Client: What is the starting design, and how does it sit on its target?

The target, a rubrerythrin diiron-binding domain-containing protein from a Thermoprotei archaeon: MPHTIADILKAAIGLEKKMSEFYRKFAEVVPAHRVLLLRFSSDEIRHAEILTQLIEEAGSAILNQPAPRAVEEALSRAREDGHRLVRVVDSLRRGGRVEREVLYQVMIANEECSMEFYRALHGSLSPEGKRALLKILEEEYEHLEAARRLRTRIQGL

The starting minibinder: GSARLRRLLREIRRTGARLLRMLRNGEPVEDTGLISDLFFDFMDLQLRARREAEASGDPAEIARAAAYEKAGFRTFRRVVRALNA

Predicted structure:
């Protein structure tokens, strides 16, 4: 069955929470960036809260819409990219070693994917919903820019 | 050189200029949907340009896309401030 907009928003909440867990685990293994990564983890939880409130405040006409094909395709890509995210988080939970380059690659890929997903979704939302997504996107972009700076320092560039 | 990168950079310039004109003209917050749609398109162009440049492996193209992205951050902040004012 095709997803409704409500289903899409619930999936987004789940992705934000997994990203939050990723940042918390990342912070444990790279202490030099602990404060920054814990702030990013907190940002992802706040994004989940924003999306939850959006579901609570959106009307049934919006929430019950079938998701447009572009939104379904963006969700599919987000879930596909999320497999690596899940595997990395699981490895960190078990005390496994994950190369720092892999951590930055996962961070960058998931922040980019999240931004593409929200771009696809925004057209289905009210003006209030679009504003909520813009608040999320500003922080996601800051995360992505930070990840690129940190990765560049490791590569000696 | 990729032709695709050049097209993306042109679209970034056009979209950014349009956003800045709307902000200078005091474009009313009532049309939040239009400004938001244009802002999302601007952001998407930046991400695609960065990916295209990185896929090319050309350091000059990567540096050029990164410069557009840095300028784009400043535009993003101005748009978000205007929508939340």
């Amino acid at each position: 069955m095709p997803h409704t907009i409500a289903d899409i928003l619930k999936a987004a909440i789940g992705l934000e929470k997994k990203m939050s867990e990723f940042y918390r685990k990342f912070a444990e293994v790279v202490p030099a960036h602990r404060v920054l990564l814990l702030r990013f983890s907190s940002d992802e939880i706040r994004h989940a809260e924003i999306l939850t409130q959006l579901i609570e405040e959106a009307g049934s006409a919006i929430l019950n819409q079938p998701a447009p094909r572009a939104v379904e395709e963006a969700l599919s890509r987000a879930r596909e990219d999320g497999h690596r995210l899940v595997r990395v988080v699981d490895s960190l939970r078990r005390g496994g070693r994950v190369e720092r380059e892999v951590l930055y690659q996962v961070m960058i890929a998931n922040e980019e994917c999240s931004m593409e997903f929200y771009r696809a979704l925004h057209g289905s939302l009210s003006p209030e919903g679009k504003r909520a997504l813009l608040k999320i996107l500003e922080e996601e972009y800051e995360h992505l820019e930070a990840a690129r700076r940190l990765r560049t320092r490791i590569q000696g560039l | 050189g990729s032709a695709r990168l050049r097209r993306l950079l042109r679209e970034i310039r056009r979209t950014g200029a349009r956003l800045l004109r709307m902000l200078r003209n005091g474009e009313p917050v009532e049309d939040t949907g239009l400004i938001s749609d244009l802002f999302f398109d601007f952001m998407d162009l930046q991400l695609r340009a960065r990916r295209e440049a990185e896929a090319s492996g050309d350091p000059a193209e990567i540096a050029r896309a990164a410069a557009y992205e840095k300028a784009g951050f400043r535009t993003f902040r101005r748009v978000v401030r205007a929508l939340n004012a």

Consultant: The binder's second and third helices lie against a helical face of the target. Phe40 rests among Arg119, His122, Leu134 and Leu137, while Phe73 and Phe76 meet Tyr141, with salt bridges around them. Residues numbered above 100 are the target's; all others are the binder's. Every structure and outcome here is computed, with nothing made or measured.

Client: The first round changes phenylalanine 40 to asparagine and arginine 50 to glutamine. Phe40 has that central seat, and Arg50 leans on the like-charged Arg148. What happens?

Consultant: The pair is predicted to be harmful, and no reliable pose emerges. Losing the ring's nonpolar contact may matter, but the two effects cannot be separated.

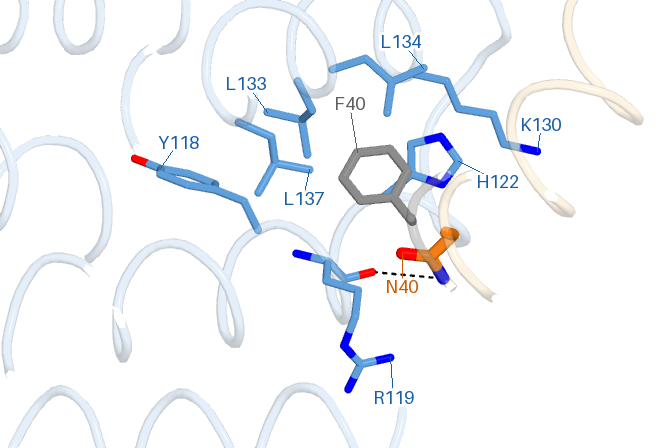
Phenylalanine 40 to asparagine near Arg119, His122, Leu134 and Leu137, with the old side chain gray, the new one orange and target residues blue. The close-ups each come from a single predicted structure, whose polar contacts are dashed; the text counts only contacts that most of the models share.

Client: What about methionine 43 to phenylalanine, with phenylalanine 73 to isoleucine? The old residues touch Leu137 and Tyr141, respectively.

Consultant: These look harmless, with little predicted change, and are not kept. Phe43 reaches Met115, Leu137 and Tyr141, while Ile73 meets Tyr141, Glu142 and Glu145. Both stay hydrophobic, which may explain the tolerance.

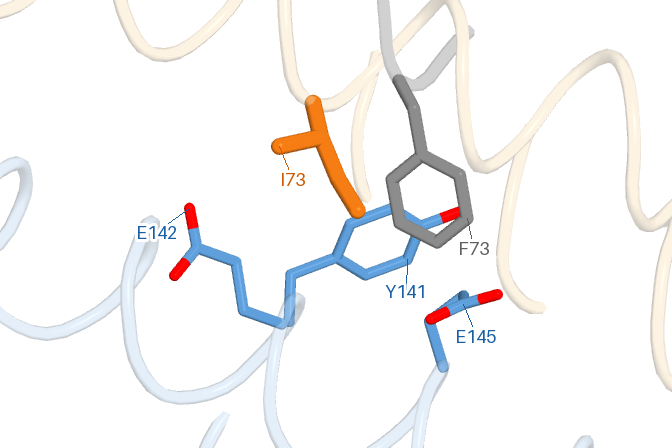
Phenylalanine 73 to isoleucine beside Tyr141, Glu142 and Glu145.

Client: And threonine 32 to tryptophan, with asparagine 84 to tryptophan? Thr32, in a loop, hydrogen-bonds to Arg131; Asn84 grazes Lys135.

Consultant: Expected affinity is about the same, so neither stays. Both rings lie against Arg131, and Trp84 also touches Leu134 and Lys135. The added surface may merely offset the lost hydrogen bond.

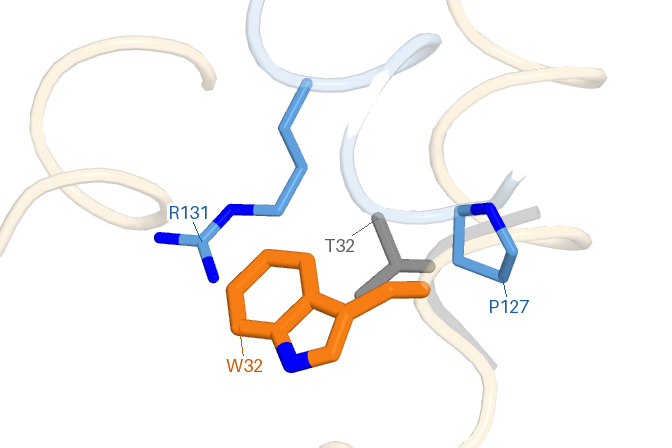
Threonine 32 to tryptophan near Pro127 and Arg131.

Client: Suppose we change serine 36 to aspartate and aspartate 37 to serine. Ser36 touches Lys130, while Asp37 forms a salt bridge with it and hydrogen-bonds to His122.

Consultant: That swap is expected to reduce affinity, and its placement is uncertain. Perhaps the relocated charge cannot replace what Asp37 provides.

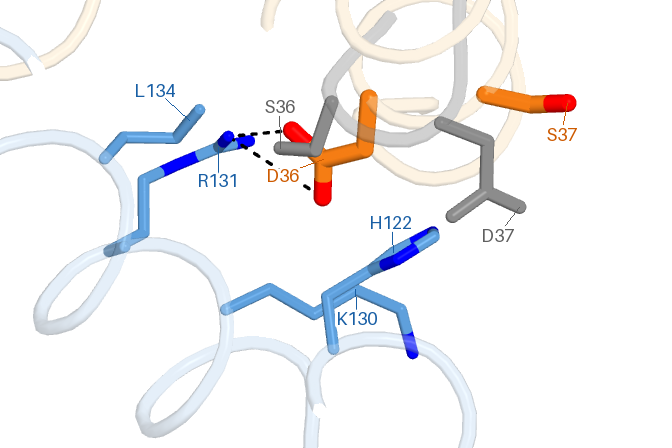
Serine 36 to aspartate and aspartate 37 to serine near His122, Lys130 and Arg131.

Client: How about serine 36 to aspartate, beside Lys130, with phenylalanine 40 to aspartate at the central seat?

Consultant: This is predicted to be very harmful, with no dependable pose. Burying a charge near Leu134 and Leu137 is a plausible cost, though it is not isolated.

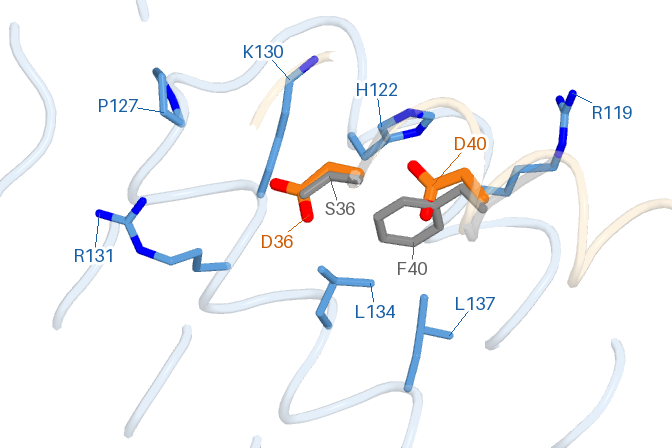
Phenylalanine 40 to aspartate and serine 36 to aspartate, laid onto the earlier pose near Arg119, Lys130 and Leu134.

Client: Take aspartate 44 to glutamine and phenylalanine 73 to asparagine. Asp44 pairs with Arg119, and Phe73 rests on Tyr141.

Consultant: Affinity is expected to fall, and the pose is unresolved. Giving up the salt bridge, the hydrophobic contact or both could be responsible.

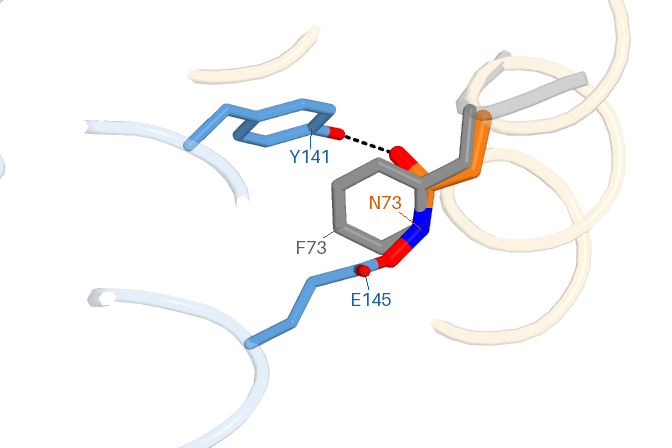
Phenylalanine 73 to asparagine near Tyr141 and Glu145.

Client: What of glutamate 30 to aspartate and phenylalanine 76 to leucine? Glu30, in the loop, has no lasting target contact; Phe76 touches Tyr141.

Consultant: Together they are expected to enhance affinity greatly, giving a new best design so far. Asp30 and Val29 make backbone hydrogen bonds to Arg131, Leu76 still touches Tyr141, and Phe39 gains Leu137. A better-seated loop or a closer fit around the smaller leucine could explain it.

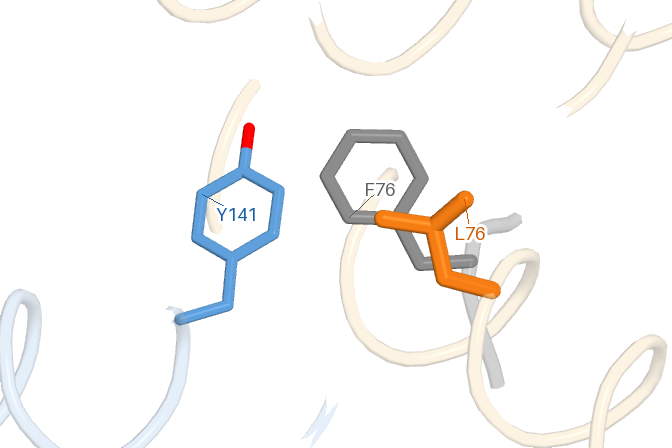
Phenylalanine 76 to leucine beside Tyr141.

Client: From there, glycine 33 to valine and glutamate 69 to leucine? Gly33 skims Pro127 and Lys130. Glu69 touches Tyr141 and pairs with Arg148.

Consultant: The prediction is that they are harmful. Val33 meets Lys130, but Leu69 only brushes Tyr141 and cannot make the salt bridge. The Asp37–Lys130 bridge and Val29's hydrogen bond also go, and new bridges elsewhere apparently do not compensate.

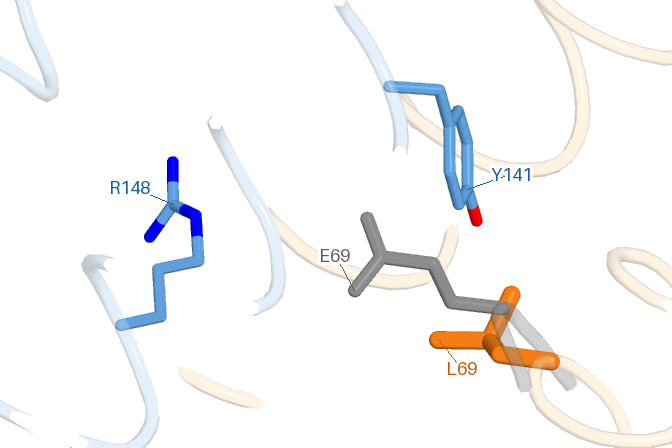
Glutamate 69 to leucine near Tyr141 and Arg148.

Client: Now serine 36 to aspartate, with phenylalanine 42 to tryptophan. Here Ser36 touches Lys130 and Leu134, while Phe42 has no steady partner on the target.

Consultant: This combination is predicted to be helpful and becomes the best design so far. Asp36 adds a salt bridge to Arg131, and Leu76 moves from Tyr141 to Leu134 and Glu138. Trp42 makes no steady contact. An acid plausibly suits this basic patch, although the earlier rounds with Asp36 suggest that context matters.

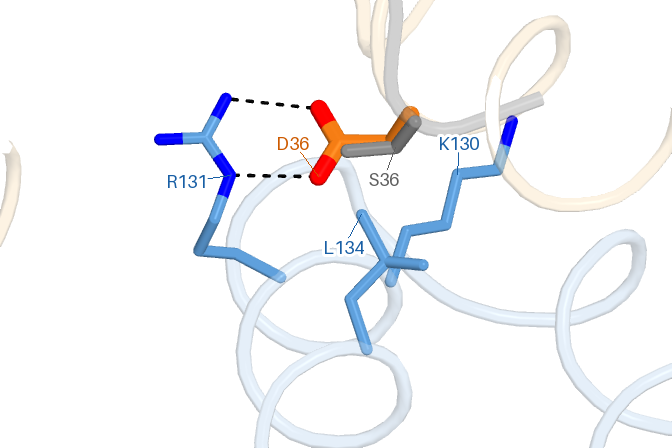
Serine 36 to aspartate among Lys130, Arg131 and Leu134.

Client: What about phenylalanine 40 to tyrosine and lysine 70 to histidine? Phe40 now touches Leu133 too, and Lys70 grazes Tyr141 and Glu145.

Consultant: Expected affinity drops sharply. Tyr40 hydrogen-bonds to the backbone of Lys130 and Leu134, and His70 to Glu145, but Tyr40 misses Leu133 and the Leu47–Met115 contact disappears. Accommodating the hydroxyl may cost more than its bonds return, though the contacts do not settle this.

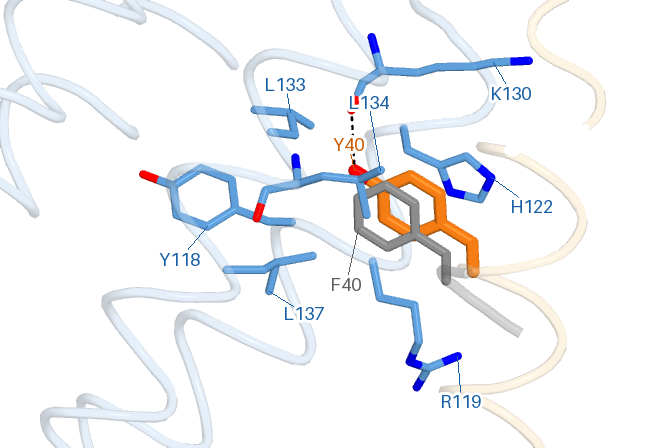
Phenylalanine 40 to tyrosine near Arg119, His122, Lys130 and Leu134.

Client: And phenylalanine 39 to alanine, with leucine 76 to valine? Both touch Leu134, and Leu76 also meets Glu138.

Consultant: The trimming is predicted to be harmless but brings no gain, so it is set aside. Ala39 retains Leu134 and Val76 retains Glu138. Met43 now reaches Leu134, perhaps making up for the lost bulk.

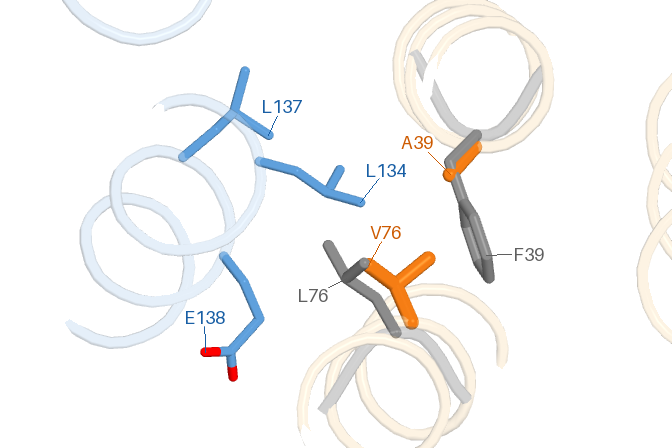
Leucine 76 to valine and phenylalanine 39 to alanine near Leu134, Leu137 and Glu138.

Client: Consider lysine 70 to threonine and arginine 77 to threonine. Lys70 is marginal, while Arg77 forms salt bridges with Glu138 and Glu142.

Consultant: They are expected to reduce affinity. Thr70 just brushes Glu145, and Thr77 offers only a hydrogen bond to Glu138. This acidic stretch probably prefers a long, positive side chain.

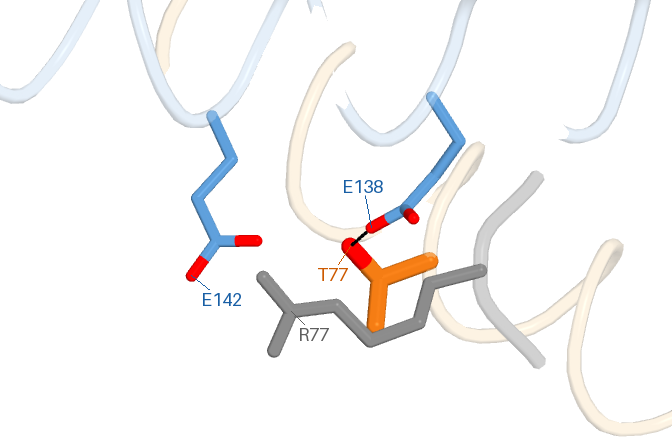
Arginine 77 to threonine beside Glu138 and Glu142.

Client: How do glycine 16 to alanine and phenylalanine 40 to asparagine fare? Gly16, in the first helix, has no steady target contact; Phe40 still occupies the center.

Consultant: They are predicted to be helpful, and this becomes the best design so far. The binder shifts: Asn40 hydrogen-bonds to Arg119, and Asp36 leaves Arg131 for His122 and Lys130. Phe39 now fills the central seat, and Trp42 lies on Leu137 and Tyr141. Ala16 stays off the target but may steady its helix. Since Asn40 also appears in the unfavorable first round, any benefit seems to depend on its company.

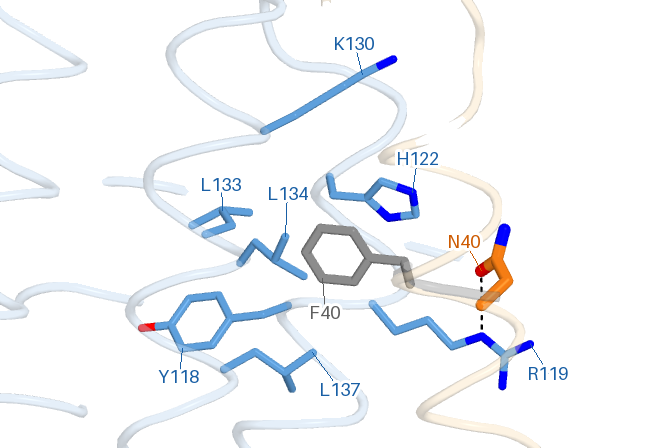
Phenylalanine 40 to asparagine near Arg119, His122, Leu134 and Leu137.

Client: What follows from leucine 23 to isoleucine and leucine 76 to phenylalanine? Leu23 has no regular target contact, and Leu76 rests on Leu134.

Consultant: A large loss of affinity is expected. Ile23 stays off the target and Phe76 still touches Leu134, but the pose moves, separating Asp30 from Pro127 and Arg131, and Asp36 from His122. The ring may be too bulky, consistent with the earlier leucine and valine results.

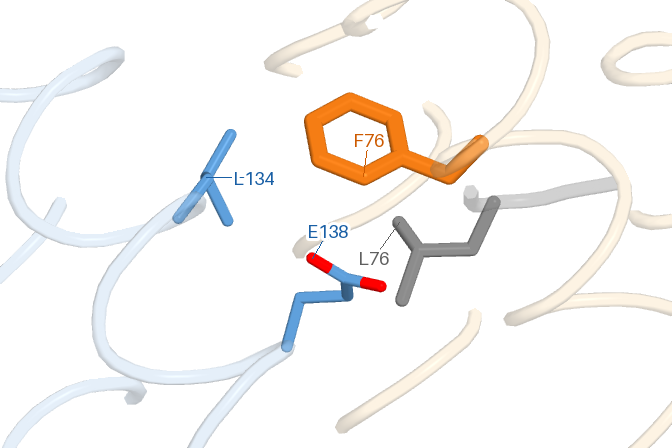
Leucine 76 to phenylalanine near Leu134 and Glu138.

Client: And aspartate 44 to serine, with glutamate 69 to aspartate? Asp44 pairs with Arg119, and Glu69 now hydrogen-bonds to Tyr141.

Consultant: Shortening both is predicted to be harmful. Ser44 loses the target, and Asp69 keeps its hydrogen bond but sits near the like-charged Glu145. The missing bridge and the repulsion may both contribute.

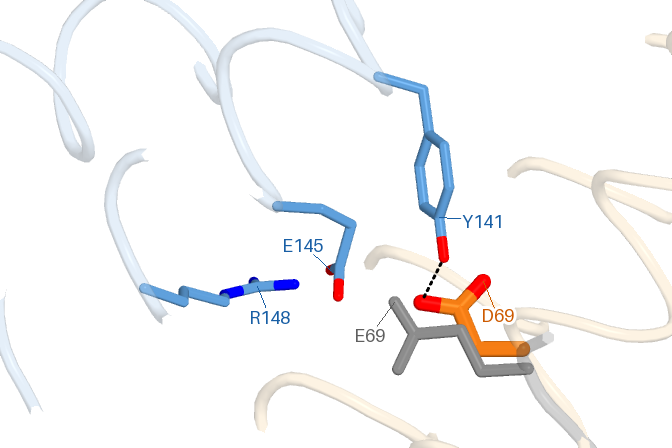
Glutamate 69 to aspartate near Tyr141, Glu145 and Arg148.

Client: What about leucine 38 to arginine and leucine 47 to phenylalanine? They only skim Leu134 and Glu116, respectively.

Consultant: These are expected to reduce affinity greatly. Arg38 finds no steady partner, while Phe47 meets Met115. The binder shifts, Phe39 loses Arg119 and His122, and the Asp30–Arg131 bridge breaks. Either larger side chain could be disturbing the fit.

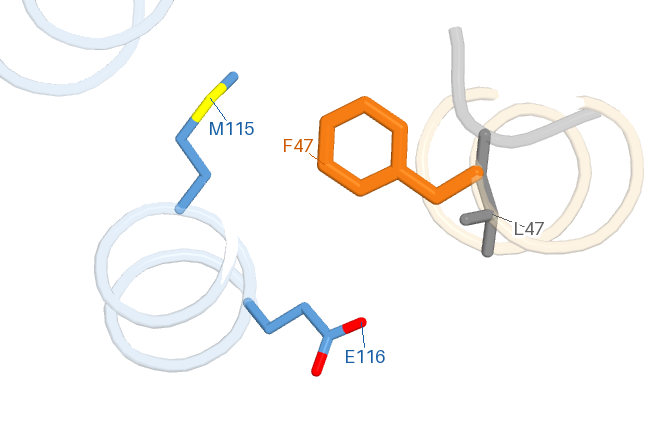
Leucine 47 to phenylalanine beside Met115 and Glu116.

Client: Then tryptophan 42 to leucine and phenylalanine 73 to serine? Trp42 covers Leu137 and Tyr141; Phe73 touches Glu138, Tyr141 and Glu142.

Consultant: That is predicted to be very harmful, leaving no trustworthy pose. Removing both rings probably strips too much hydrophobic contact from around Tyr141.

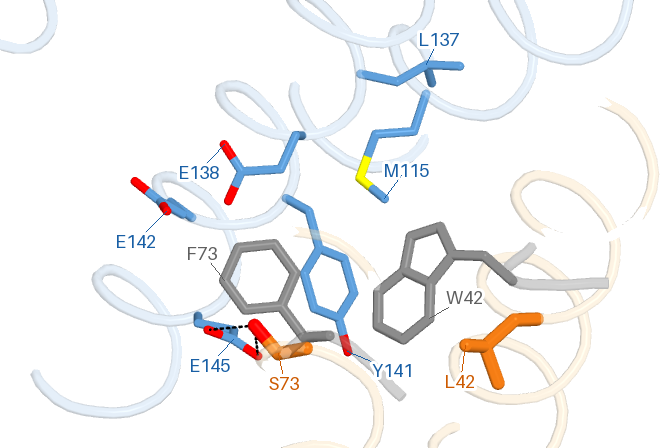
Phenylalanine 73 to serine and tryptophan 42 to leucine around Leu137, Glu138 and Tyr141.

Client: And phenylalanine 39 to leucine, with leucine 47 to alanine? Phe39 touches Tyr118, Arg119, His122, Leu133, Leu134 and Leu137, while Leu47 grazes Glu116.

Consultant: Expected affinity falls. Leu39 keeps only His122, Leu134 and Leu137, Ala47 has no steady contact, and Trp42 loses Leu137. The ring at 39, dispensable beside Phe40, seems to matter once it holds the center.

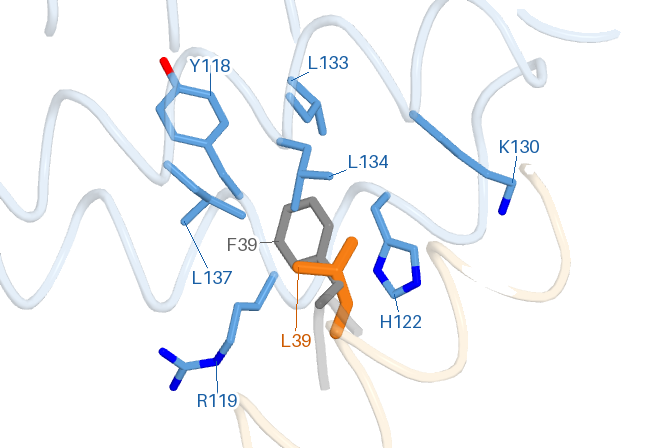
Phenylalanine 39 to leucine among Tyr118, Arg119, His122, Leu133, Leu134 and Leu137.

Client: Which design comes out best overall?

Consultant: The one carrying Ala16, Asp30, Asp36, Asn40, Trp42 and Leu76. Its interface is modelled confidently, and it is expected to bind far better than the starting design.

Its sequence: GSARLRRLLREIRRTAARLLRMLRNGEPVDDTGLIDDLFNDWMDLQLRARREAEASGDPAEIARAAAYEKAGFRTLRRVVRALNA

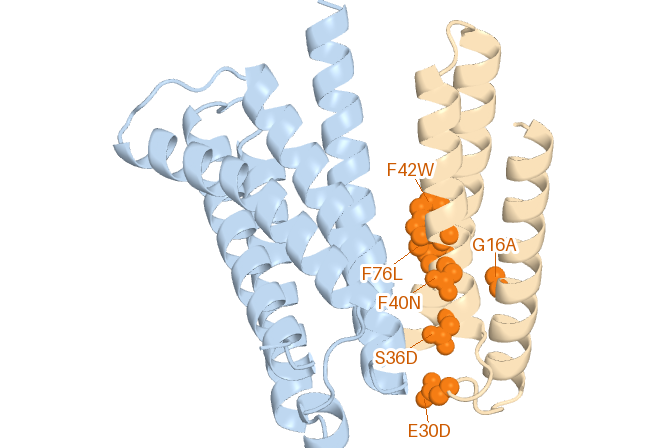
The whole final complex, with the target pale blue, the binder pale orange and side chains that differ from the start as orange spheres.

Client: So what does this target want from a binder?

Consultant: The predictions favor an aromatic ring among Arg119, His122, Leu134 and Leu137, here Phe39, with Asn40 bonding to Arg119 alongside. They favor sizable hydrophobic side chains at 42, 43 and 73 across Leu137 and Tyr141, and a modest aliphatic one at 76.

Around that core, they favor matched charges: Asp30 with Arg131, Asp36 with Lys130, Asp44 with Arg119, and Arg77 with Glu138 and Glu142, plus Glu69 bonding to Tyr141. They disfavor aspartate or tyrosine at 40, small polar residues at 73, a ring at 76, and dropping the salt bridges at 44 or 77. Because the mutations come in pairs, each single-position preference remains an inference.